The target is a response regulator transcription factor from Bacteroidota.

Target sequence (possibly one domain of the protein): MIKVLIADKNFLSRVGLELLVGELKGFELVPTVCGDKHDLISQLQLSKPHLLIADFTSLGIEAEELKGIVKKFPKIKFLVITEMLSKNNLTKVMESGITSYLLKDCDKTEILEAVNSTIKGEKFICGKIVSFLTAVKEIKSTNSFIKSLGCDGMSVTDREIDIIRGIAEGLSNKLIADKLKLSTHTVNTHRKNIMSKLGVNNTAGVVMFAVKNQLLETNFSLFE

Starting binder sequence: SSPEYERIMRAARRTIRAYFAYMDGEPFDEPLETADQIIAAAQRTVAEIDRALRENAGGTGEQARRNKELQDARFVLILILFLLQ

Predicted starting complex, target first:
Amino acid sequence: MIKVLIADKNFLSRVGLELLVGELKGFELVPTVCGDKHDLISQLQLSKPHLLIADFTSLGIEAEELKGIVKKFPKIKFLVITEMLSKNNLTKVMESGITSYLLKDCDKTEILEAVNSTIKGEKFICGKIVSFLTAVKEIKSTNSFIKSLGCDGMSVTDREIDIIRGIAEGLSNKLIADKLKLSTHTVNTHRKNIMSKLGVNNTAGVVMFAVKNQLLETNFSLFE
Amino acid sequence: SSPEYERIMRAARRTIRAYFAYMDGEPFDEPLETADQIIAAAQRTVAEIDRALRENAGGTGEQARRNKELQDARFVLILILFLLQ
């Protein structure tokens, strides 16, 4: 059984997360409520969970404190879930050594995927955080994208290209599904196939693939 | 200023290339061969981008284009920091 500690002082957020994790087989919840940093540290020491799902802001913890907490508990996987933070605080969270970072308005599928990735030690970042960090709104044309992939000896379908475009533009699975007239389930299946074909295991890897191959509409050239 | 912008962009491009070389197991120039060195360079470059964006906030024309380019570079550097740490 994988032990999960959910540390969010907000009652509704905590109960919502407990419900979602409860849908996963092989997981058990640590039955406690953390009210502040002291409670969190005490529970991490006492219960030694495999996974922490935390809104550190609800506990009065500052973003710059996260790095120290992560280093103190190197065997615990950290999944941080918060409201959108300032650019400065977001940078501190992303530099802290956490495994995964989500926004509270991420959909159910994305949260469950992040939990499963995080327990494996795989990095995960939600698409809305990607969207807030960049001015990029579109990927280059499909033909340009296919030519780039073909040079690497890789074969991707037109539908997969459309999905990669949505991921790189920071769209949620729901928004990709709406745009492409697909179910979110179908989008998730395509994402898994894409990750396998690209040799990546997370959304951030797909984005970095797009950057490496110059597949984003940007005012930035990597090679100038 | 144009010389500062050019220096920052050169640093960003070099750091991003070093990251890709590192991930591919390919050699790169000292001092950008290890994850720690790449992390330090990315952190330093992000701070310089943030300063430049503050100093040139609300610019138009060519400065607006430069600000967008700086923002794109910043995004990639932040993602590198997340992936390496």

Every structure and outcome here is computed: what is reported is how binding is predicted to change, not a change anyone has measured.

## Step 1: Phe82

Should Phe82 to Leu be considered a downgrade from the starting design? Phe82 sits on the binder's third helix, against the target's Met94, Lys123 and Ile125.

Yes, a predicted downgrade, so the starting design remains the best so far. The model gives no trustworthy placement for the variant, so its new contacts can't be read. Leu is smaller and has no aromatic ring, which may leave this site less well filled.

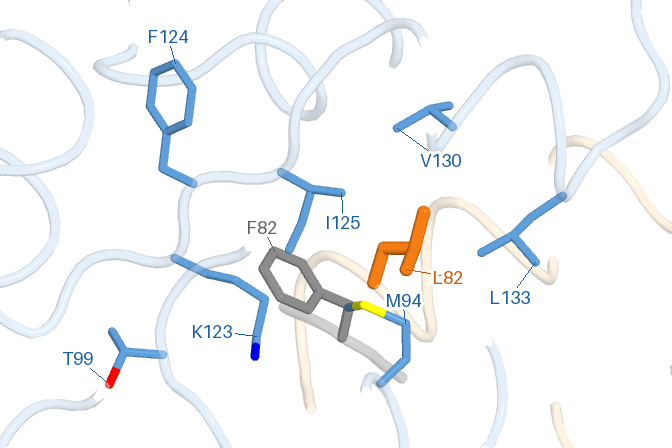
Close-up of Phe82 to Leu, with the old side chain in gray, the new one in orange and the target's Met94, Thr99, Lys123, Phe124, Ile125, Val130 and Leu133 in blue. The close-ups each come from a single predicted structure, whose polar contacts are dashed; the text goes by what most predictions agree on, which may be fewer bonds.

## Step 2: Tyr19, Gln71 and Ile78

Would Tyr19 to Leu, Gln71 to Ser and Ile78 to Asn together give a better binder than the best design so far? On the binder's first helix, Tyr19 touches the target's Met208. On its third, Ile78 lies against the target's Thr91 and Met94, while Gln71 has no steady contact.

No, a worse binder, by prediction, and none of the three is carried forward. The variant's position on the target is too uncertain to show what replaced the old contacts. Asn78 puts a polar group where Ile met Met94, a plausible cost, but the swaps can't be separated.

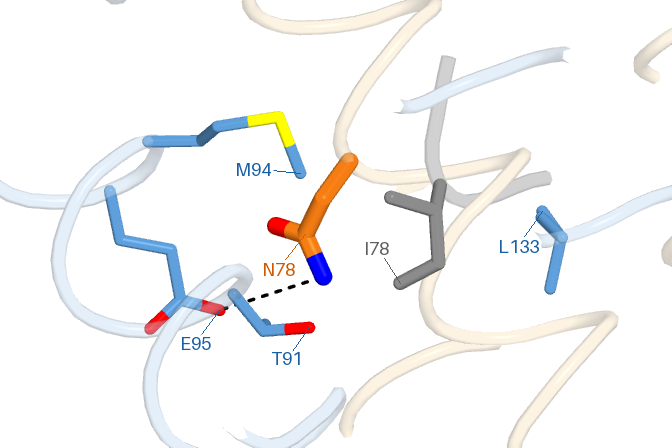
Close-up of Ile78 to Asn, with the target's Thr91, Met94, Glu95 and Leu133.

## Step 3: Arg13, Phe20 and Leu83

Keep, cut or stay indifferent: what is the call on Arg13 to Asn, Phe20 to Met and Leu83 to Ala? Arg13's side chain hydrogen-bonds to the backbone of the target's Ser221, and also touches Leu222 and Glu224. Phe20, on the same first helix, meets Met208, Lys212 and Leu222. Leu83, near the end of the third helix, meets Ala204 and Met208.

Cut; binding is predicted to worsen, and the starting design stays in place. No dependable pose emerges, so the new contacts are unknown. Losing Arg13's positive charge near Glu224 may contribute, though any of the three swaps could be responsible.

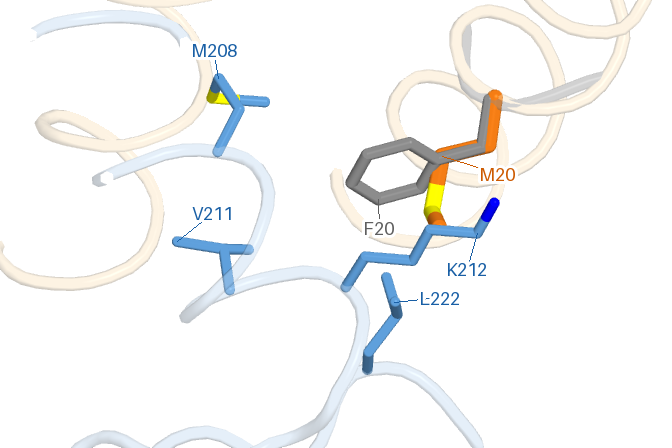
Close-up of Phe20 to Met, the variant laid onto the earlier design's pose, with the target's Met208, Val211, Lys212 and Leu222.

## Step 4: Arg17, Ile80 and Leu81

Is the variant with Arg17 to Lys, Ile80 to Thr and Leu81 to Gln a downgrade from the best design so far? Arg17, on the first helix, hydrogen-bonds through its side chain to the backbone of the target's Leu222. On the third helix, Ile80 touches Met208 and Leu81 touches Glu95.

No, essentially a lateral move, as modelled; the swaps are not carried forward. Lys17 keeps the hydrogen bond and also lies against Leu222. Gln81 gains a hydrogen bond to Glu95, but Thr80 all but loses Met208. Elsewhere, the binder's Phe82 reaches Thr99 and Gln85 reaches Gly97, while Asp72 loses Phe220. These gains and losses may roughly cancel.

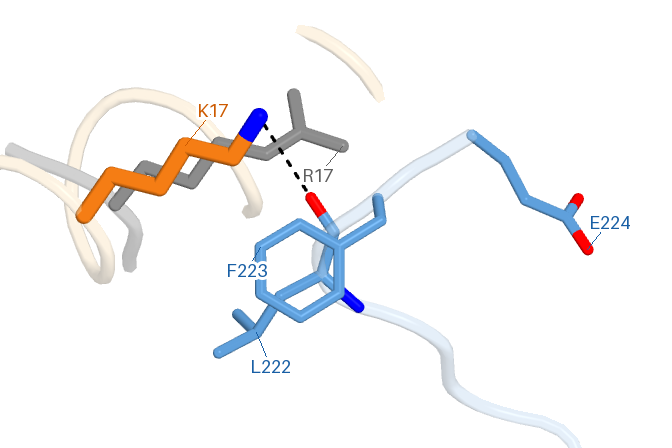
Close-up of Arg17 to Lys, with the target's Leu222, Phe223 and Glu224.

## Step 5: Glu69, Phe75 and Leu79

Would Glu69 to Leu, Phe75 to Tyr and Leu79 to Tyr give a better binder than the starting design? All three sit on the third helix. Glu69 touches the target's Asn219 and Phe220; Phe75 meets Val130, Leu133, Thr134 and Val207; Leu79 meets Val207 and Met208.

No, a roughly equivalent binder is expected, and the best design so far is unchanged. Tyr75 now touches Lys87, Thr91 and Leu133 and hydrogen-bonds to Asn88. Tyr79 spreads over Met94, Ile125, Val130, Ala204 and Met208. Leu69 keeps only Phe220, and the binder's Tyr19 and Leu83 lose contacts with Met208 and Ala204 respectively. With three swaps at once, the value of each stays hidden.

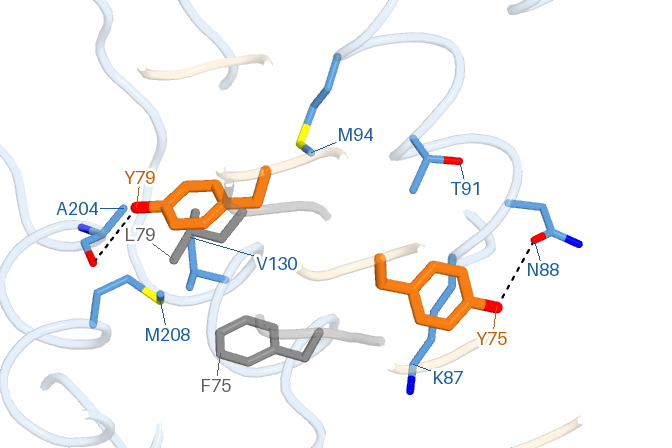
Close-up of Leu79 to Tyr and Phe75 to Tyr, with the target's Lys87, Asn88, Thr91, Met94, Val130, Ala204 and Met208.

## Step 6: Arg13, Phe82 and Leu83

Arg13 to His, Phe82 to Ile and Leu83 to Tyr: keep, cut or indifferent? In the starting design, Arg13 bonds to the backbone of the target's Ser221 and touches Leu222 and Glu224. Phe82 meets Met94, Lys123 and Ile125, and Leu83 meets Ala204 and Met208.

Cut; weaker binding is predicted, and nothing is carried forward. The variant cannot be placed with confidence. Ile82, like Leu in the first step, lacks Phe's ring, which may matter here, but two other swaps came with it.

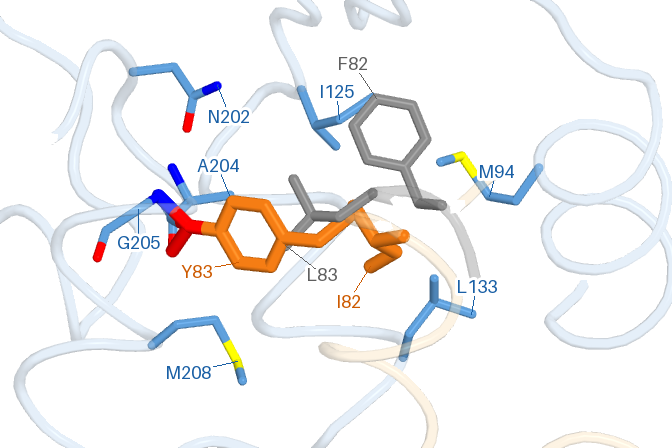
Close-up of Phe82 to Ile and Leu83 to Tyr, with the target's Met94, Ile125, Leu133, Asn202, Ala204, Gly205 and Met208.

## Step 7: Arg17, Asp72 and Ile80

Does combining Arg17 to Leu, Asp72 to Gln and Ile80 to Val make a downgrade from the best design so far? Arg17's side chain holds the backbone of the target's Leu222. Asp72, on the third helix, touches Thr218 and Phe220 and hydrogen-bonds to the backbone of Asn219. Ile80 touches Met208.

Yes, a downgrade according to the prediction; the starting design still leads. The new arrangement is unresolved. Leu17's side chain cannot make Arg17's hydrogen bond, a possible factor, though the other two swaps may share the cost.

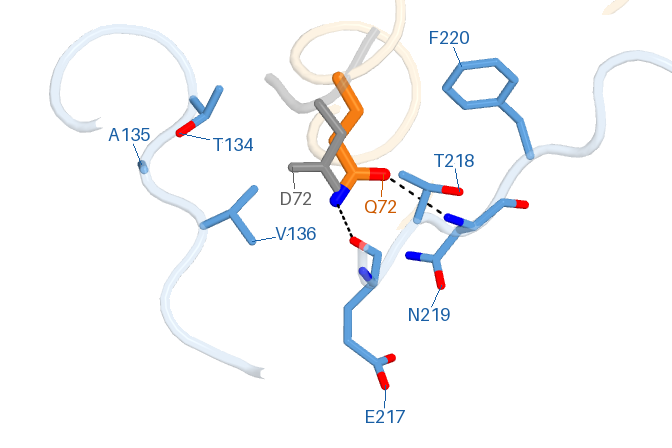
Close-up of Asp72 to Gln, with the target's Thr134, Ala135, Val136, Glu217, Thr218, Asn219 and Phe220.

## Step 8: Leu79

Would Leu79 to Trp, on its own, give a better binder than the best so far? Leu79 sits mid-interface on the third helix, touching the target's Val207 and Met208.

No, a worse binder is predicted, and Leu79 stays. The model cannot settle where the variant sits, so Trp79's contacts are unknown. Trp is much larger than Leu and may simply be too bulky here.

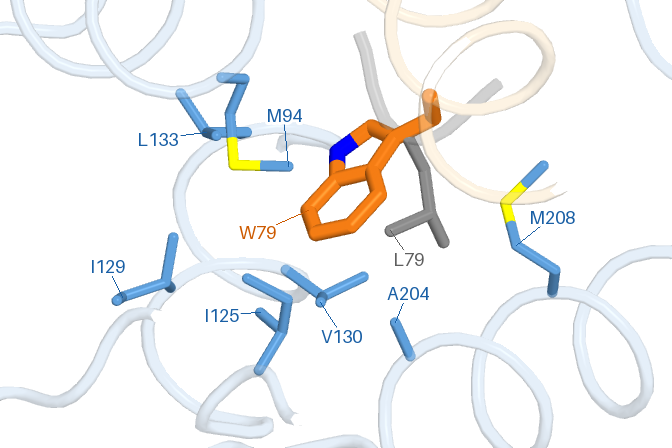
Close-up of Leu79 to Trp, with the target's Met94, Ile125, Ile129, Val130, Leu133, Ala204 and Met208.

## Step 9: Asp24, Asp72 and Leu83

What is the call on Asp24 to Glu, Asp72 to Tyr and Leu83 to Val: keep, cut or indifferent? Asp24, on the first helix, forms a salt bridge with the target's Lys212. Asp72 touches Thr218 and Phe220 and bonds to the backbone of Asn219. Leu83 meets Ala204 and Met208.

Cut; predicted binding worsens, and all three swaps are dropped. Again there is no reliable pose. Tyr72 loses Asp's negative charge and is far larger, which may hurt, but the blame can't be assigned within the group.

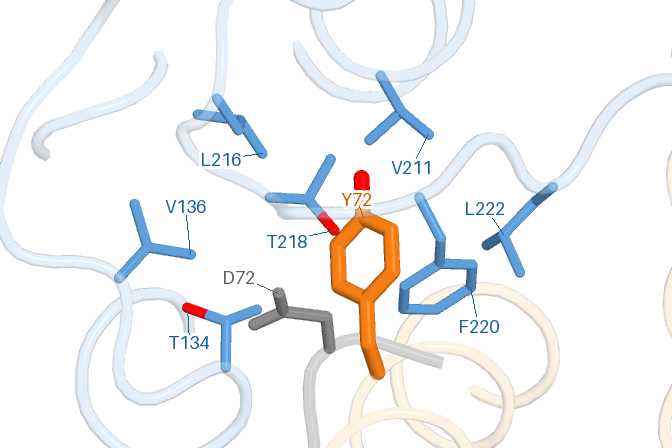
Close-up of Asp72 to Tyr, with the target's Thr134, Val136, Val211, Leu216, Thr218, Phe220 and Leu222.

## Step 10: Asp24, Arg65 and Leu79

Should Asp24 to Glu, Arg65 to Ile and Leu79 to Phe count as a downgrade from the starting design? Asp24 pairs with the target's Lys212, and Leu79 touches Val207 and Met208. Arg65, also on the third helix, has no steady contact.

Yes, a downgrade, as far as the model can tell; the best design so far is unchanged. The variant's placement is unclear, and the contacts don't explain the result. Glu24 even keeps Asp's charge.

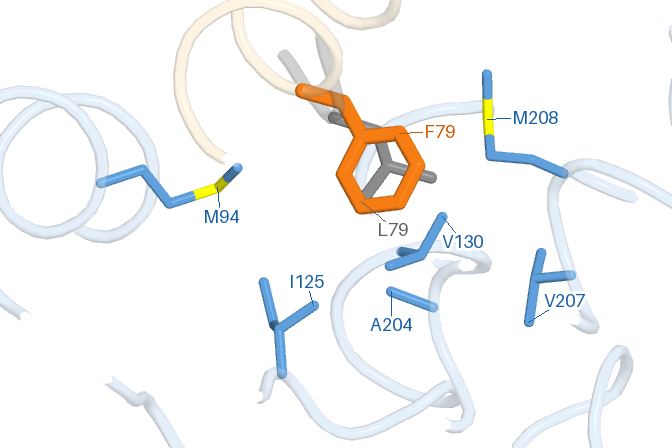
Close-up of Leu79 to Phe, with the target's Met94, Ile125, Val130, Ala204, Val207 and Met208.

## Step 11: Gln85

Would Gln85 to Ser give a better binder than the best design so far? Gln85 is the binder's last residue, in a loop, touching the target's Glu95.

No, an equivalent binder, by prediction, so Gln85 stays. Ser85 still touches Glu95 and adds a hydrogen bond to its backbone. Both side chains are polar, which may be why the exchange matters so little.

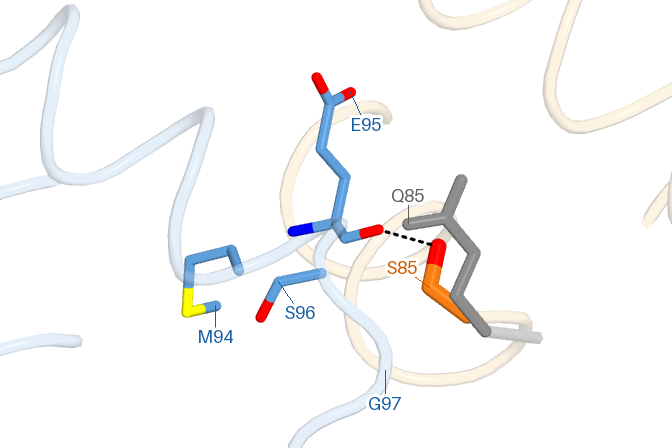
Close-up of Gln85 to Ser, with the target's Met94, Glu95, Ser96 and Gly97.

## Step 12: Phe75

Phe75 to Gln, alone: keep, cut or indifferent? Phe75 lies on the third helix, against the target's Val130, Leu133, Thr134 and Val207.

Keep; a large improvement in binding is predicted, and Gln75 is carried forward. It touches Lys87, Thr91 and Leu133, and its side chain hydrogen-bonds to the backbone of Leu133. The binder's Phe82 also gains Thr99, while Leu83 loses Ala204. Gln can hydrogen-bond where Phe's side chain cannot, a likely part of the gain.

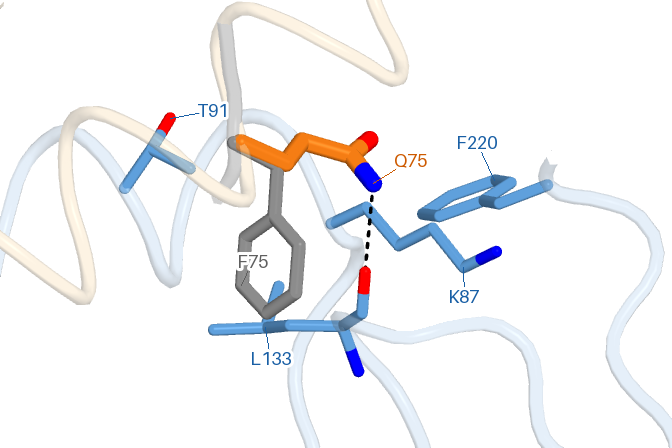
Close-up of Phe75 to Gln, the old binder laid onto the new pose, with the target's Lys87, Thr91, Leu133 and Phe220.

## Step 13: Tyr5, Glu6 and Gln75

Is Tyr5 to Phe, Glu6 to Ala and Gln75 to Tyr a downgrade from the best design so far, the one carrying Gln75? Tyr5 and Glu6, early in the first helix, have no steady contact. Gln75 touches the target's Lys87, Thr91 and Leu133 and bonds to the backbone of Leu133.

No, a predicted upgrade, and all three swaps are carried forward. Phe5 and Ala6 still touch nothing steadily. Tyr75 keeps the same three neighbors but now hydrogen-bonds to Asn88, as does the binder's Gln71. Tyr joins an aromatic ring to a polar group, which may suit this mixed site, though the swaps were not tested apart.

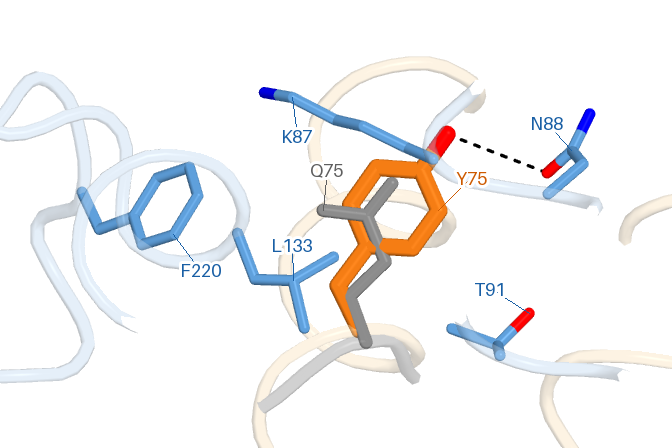
Close-up of Gln75 to Tyr, with the target's Lys87, Asn88, Thr91, Leu133 and Phe220.

## Step 14: Asp24, Asp72 and Leu79

Would Asp24 to Leu, Asp72 to Glu and Leu79 to Ile give a better binder than the best design so far? Asp24 holds its salt bridge with the target's Lys212. Asp72 now touches Phe220, and Leu79 meets Met94, Val130 and Met208.

Yes, a better binder, by prediction, and all three are carried forward. The binder shifts on the target. Leu24 gives up the salt bridge and meets Leu149 and Phe209, Ile79 adds Leu133, and Glu72 only grazes Asn219. Leu24's nonpolar match may help, but the shift and the shared credit leave that open.

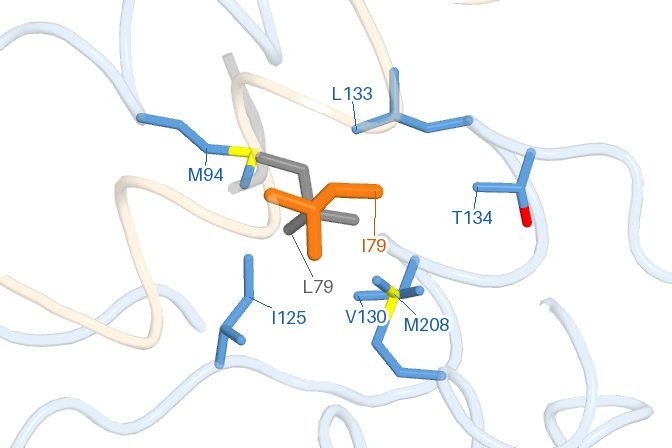
Close-up of Leu79 to Ile, with the target's Met94, Ile125, Val130, Leu133, Thr134 and Met208.

## Step 15: Phe20

What about Phe20 to Leu: keep, cut or indifferent? Phe20, on the first helix, touches the target's Met208 and Lys212.

Cut; binding is predicted to worsen, and Phe20 stays. Leu20 keeps both neighbors and adds Phe223, and the binder's Glu26 gains a salt bridge with Lys212, though Ile79 loses Met208. The contacts don't clearly explain the drop; the missing aromatic ring is one possibility.

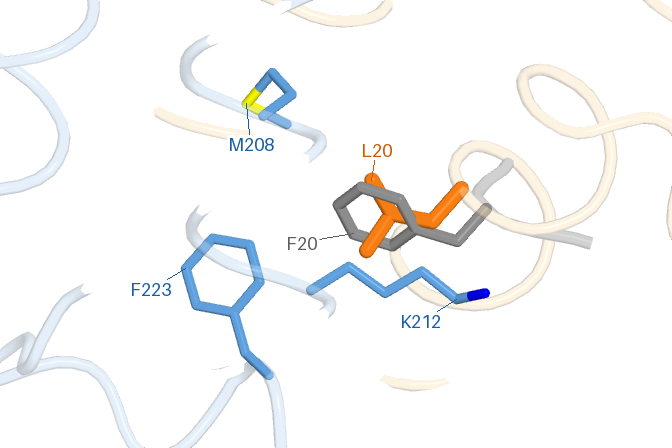
Close-up of Phe20 to Leu, with the target's Met208, Lys212 and Phe223.

## Step 16: Tyr19

Is Tyr19 to Pro a downgrade from the best design so far? Tyr19, on the first helix, touches the target's Met208.

Yes, a predicted downgrade, and Tyr19 stays. Pro19 has no steady contact, the binder shifts, and Ile79 loses Met208 too. New contacts from the binder's Ile16 and Ala73 to Leu222, and from Glu72 to Phe220, evidently don't compensate. Pro lacks Tyr's large aromatic ring, which probably matters.

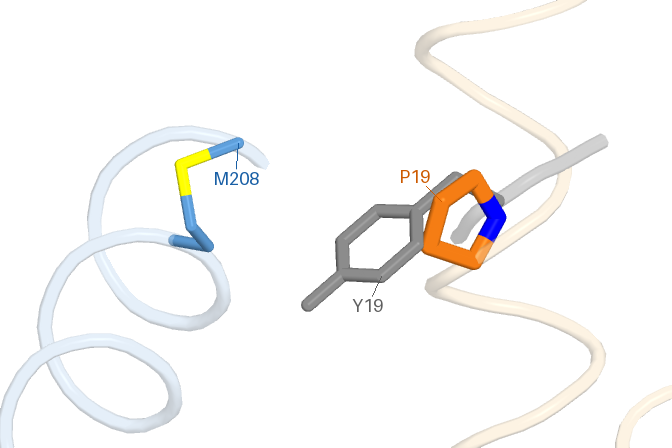
Close-up of Tyr19 to Pro, with the target's Met208.

## Where it ends

Which design is the overall best? The one from step 14, predicted to bind far better than the start. It carries Tyr5 to Phe, Glu6 to Ala, Asp24 to Leu, Asp72 to Glu, Phe75 to Tyr and Leu79 to Ile.

Final binder sequence: SSPEFARIMRAARRTIRAYFAYMLGEPFDEPLETADQIIAAAQRTVAEIDRALRENAGGTGEQARRNKELQEARYVLIIILFLLQ

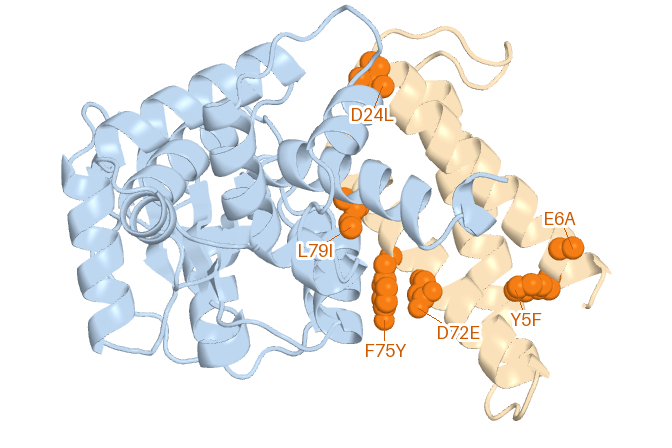
The whole final complex, with the target in pale blue, the binder in pale orange and the side chains that differ from the start as orange spheres.

## What this target wants from a binder

Which positions carry the interface? The predictions favor two binder helices. On the third, position 75 wants a side chain that can hydrogen-bond beside the target's Lys87, Thr91 and Leu133. Gln beat Phe there on its own; Tyr came with the next gain, but was flat in an earlier group.

Where does an aromatic ring seem to belong? At position 82, against Met94, Lys123 and Ile125, Phe is favored: Leu alone did worse, and so did a group containing Ile. Phe20 and Tyr19, around Met208, are also worth keeping, since Leu20 and Pro19 each did worse alone.

What suits position 79? A mid-sized nonpolar side chain looks safest. Ile came with a gain and Trp alone did worse; Tyr was flat and Phe worse, both in groups.

And position 24? Leu, near Leu149 and Phe209, came with a gain, while Glu appeared in two losing groups. That hints that a nonpolar residue can replace the salt bridge to Lys212, but no swap there was tested alone.

What should be avoided? The predictions speak against trimming Phe82 or Phe20, putting Pro at 19 or forcing Trp into 79. More tentatively, they favor leaving Arg13, Ile78 and Leu83 alone, as every group that changed them did worse. Position 85 seems tolerant, at least of Ser.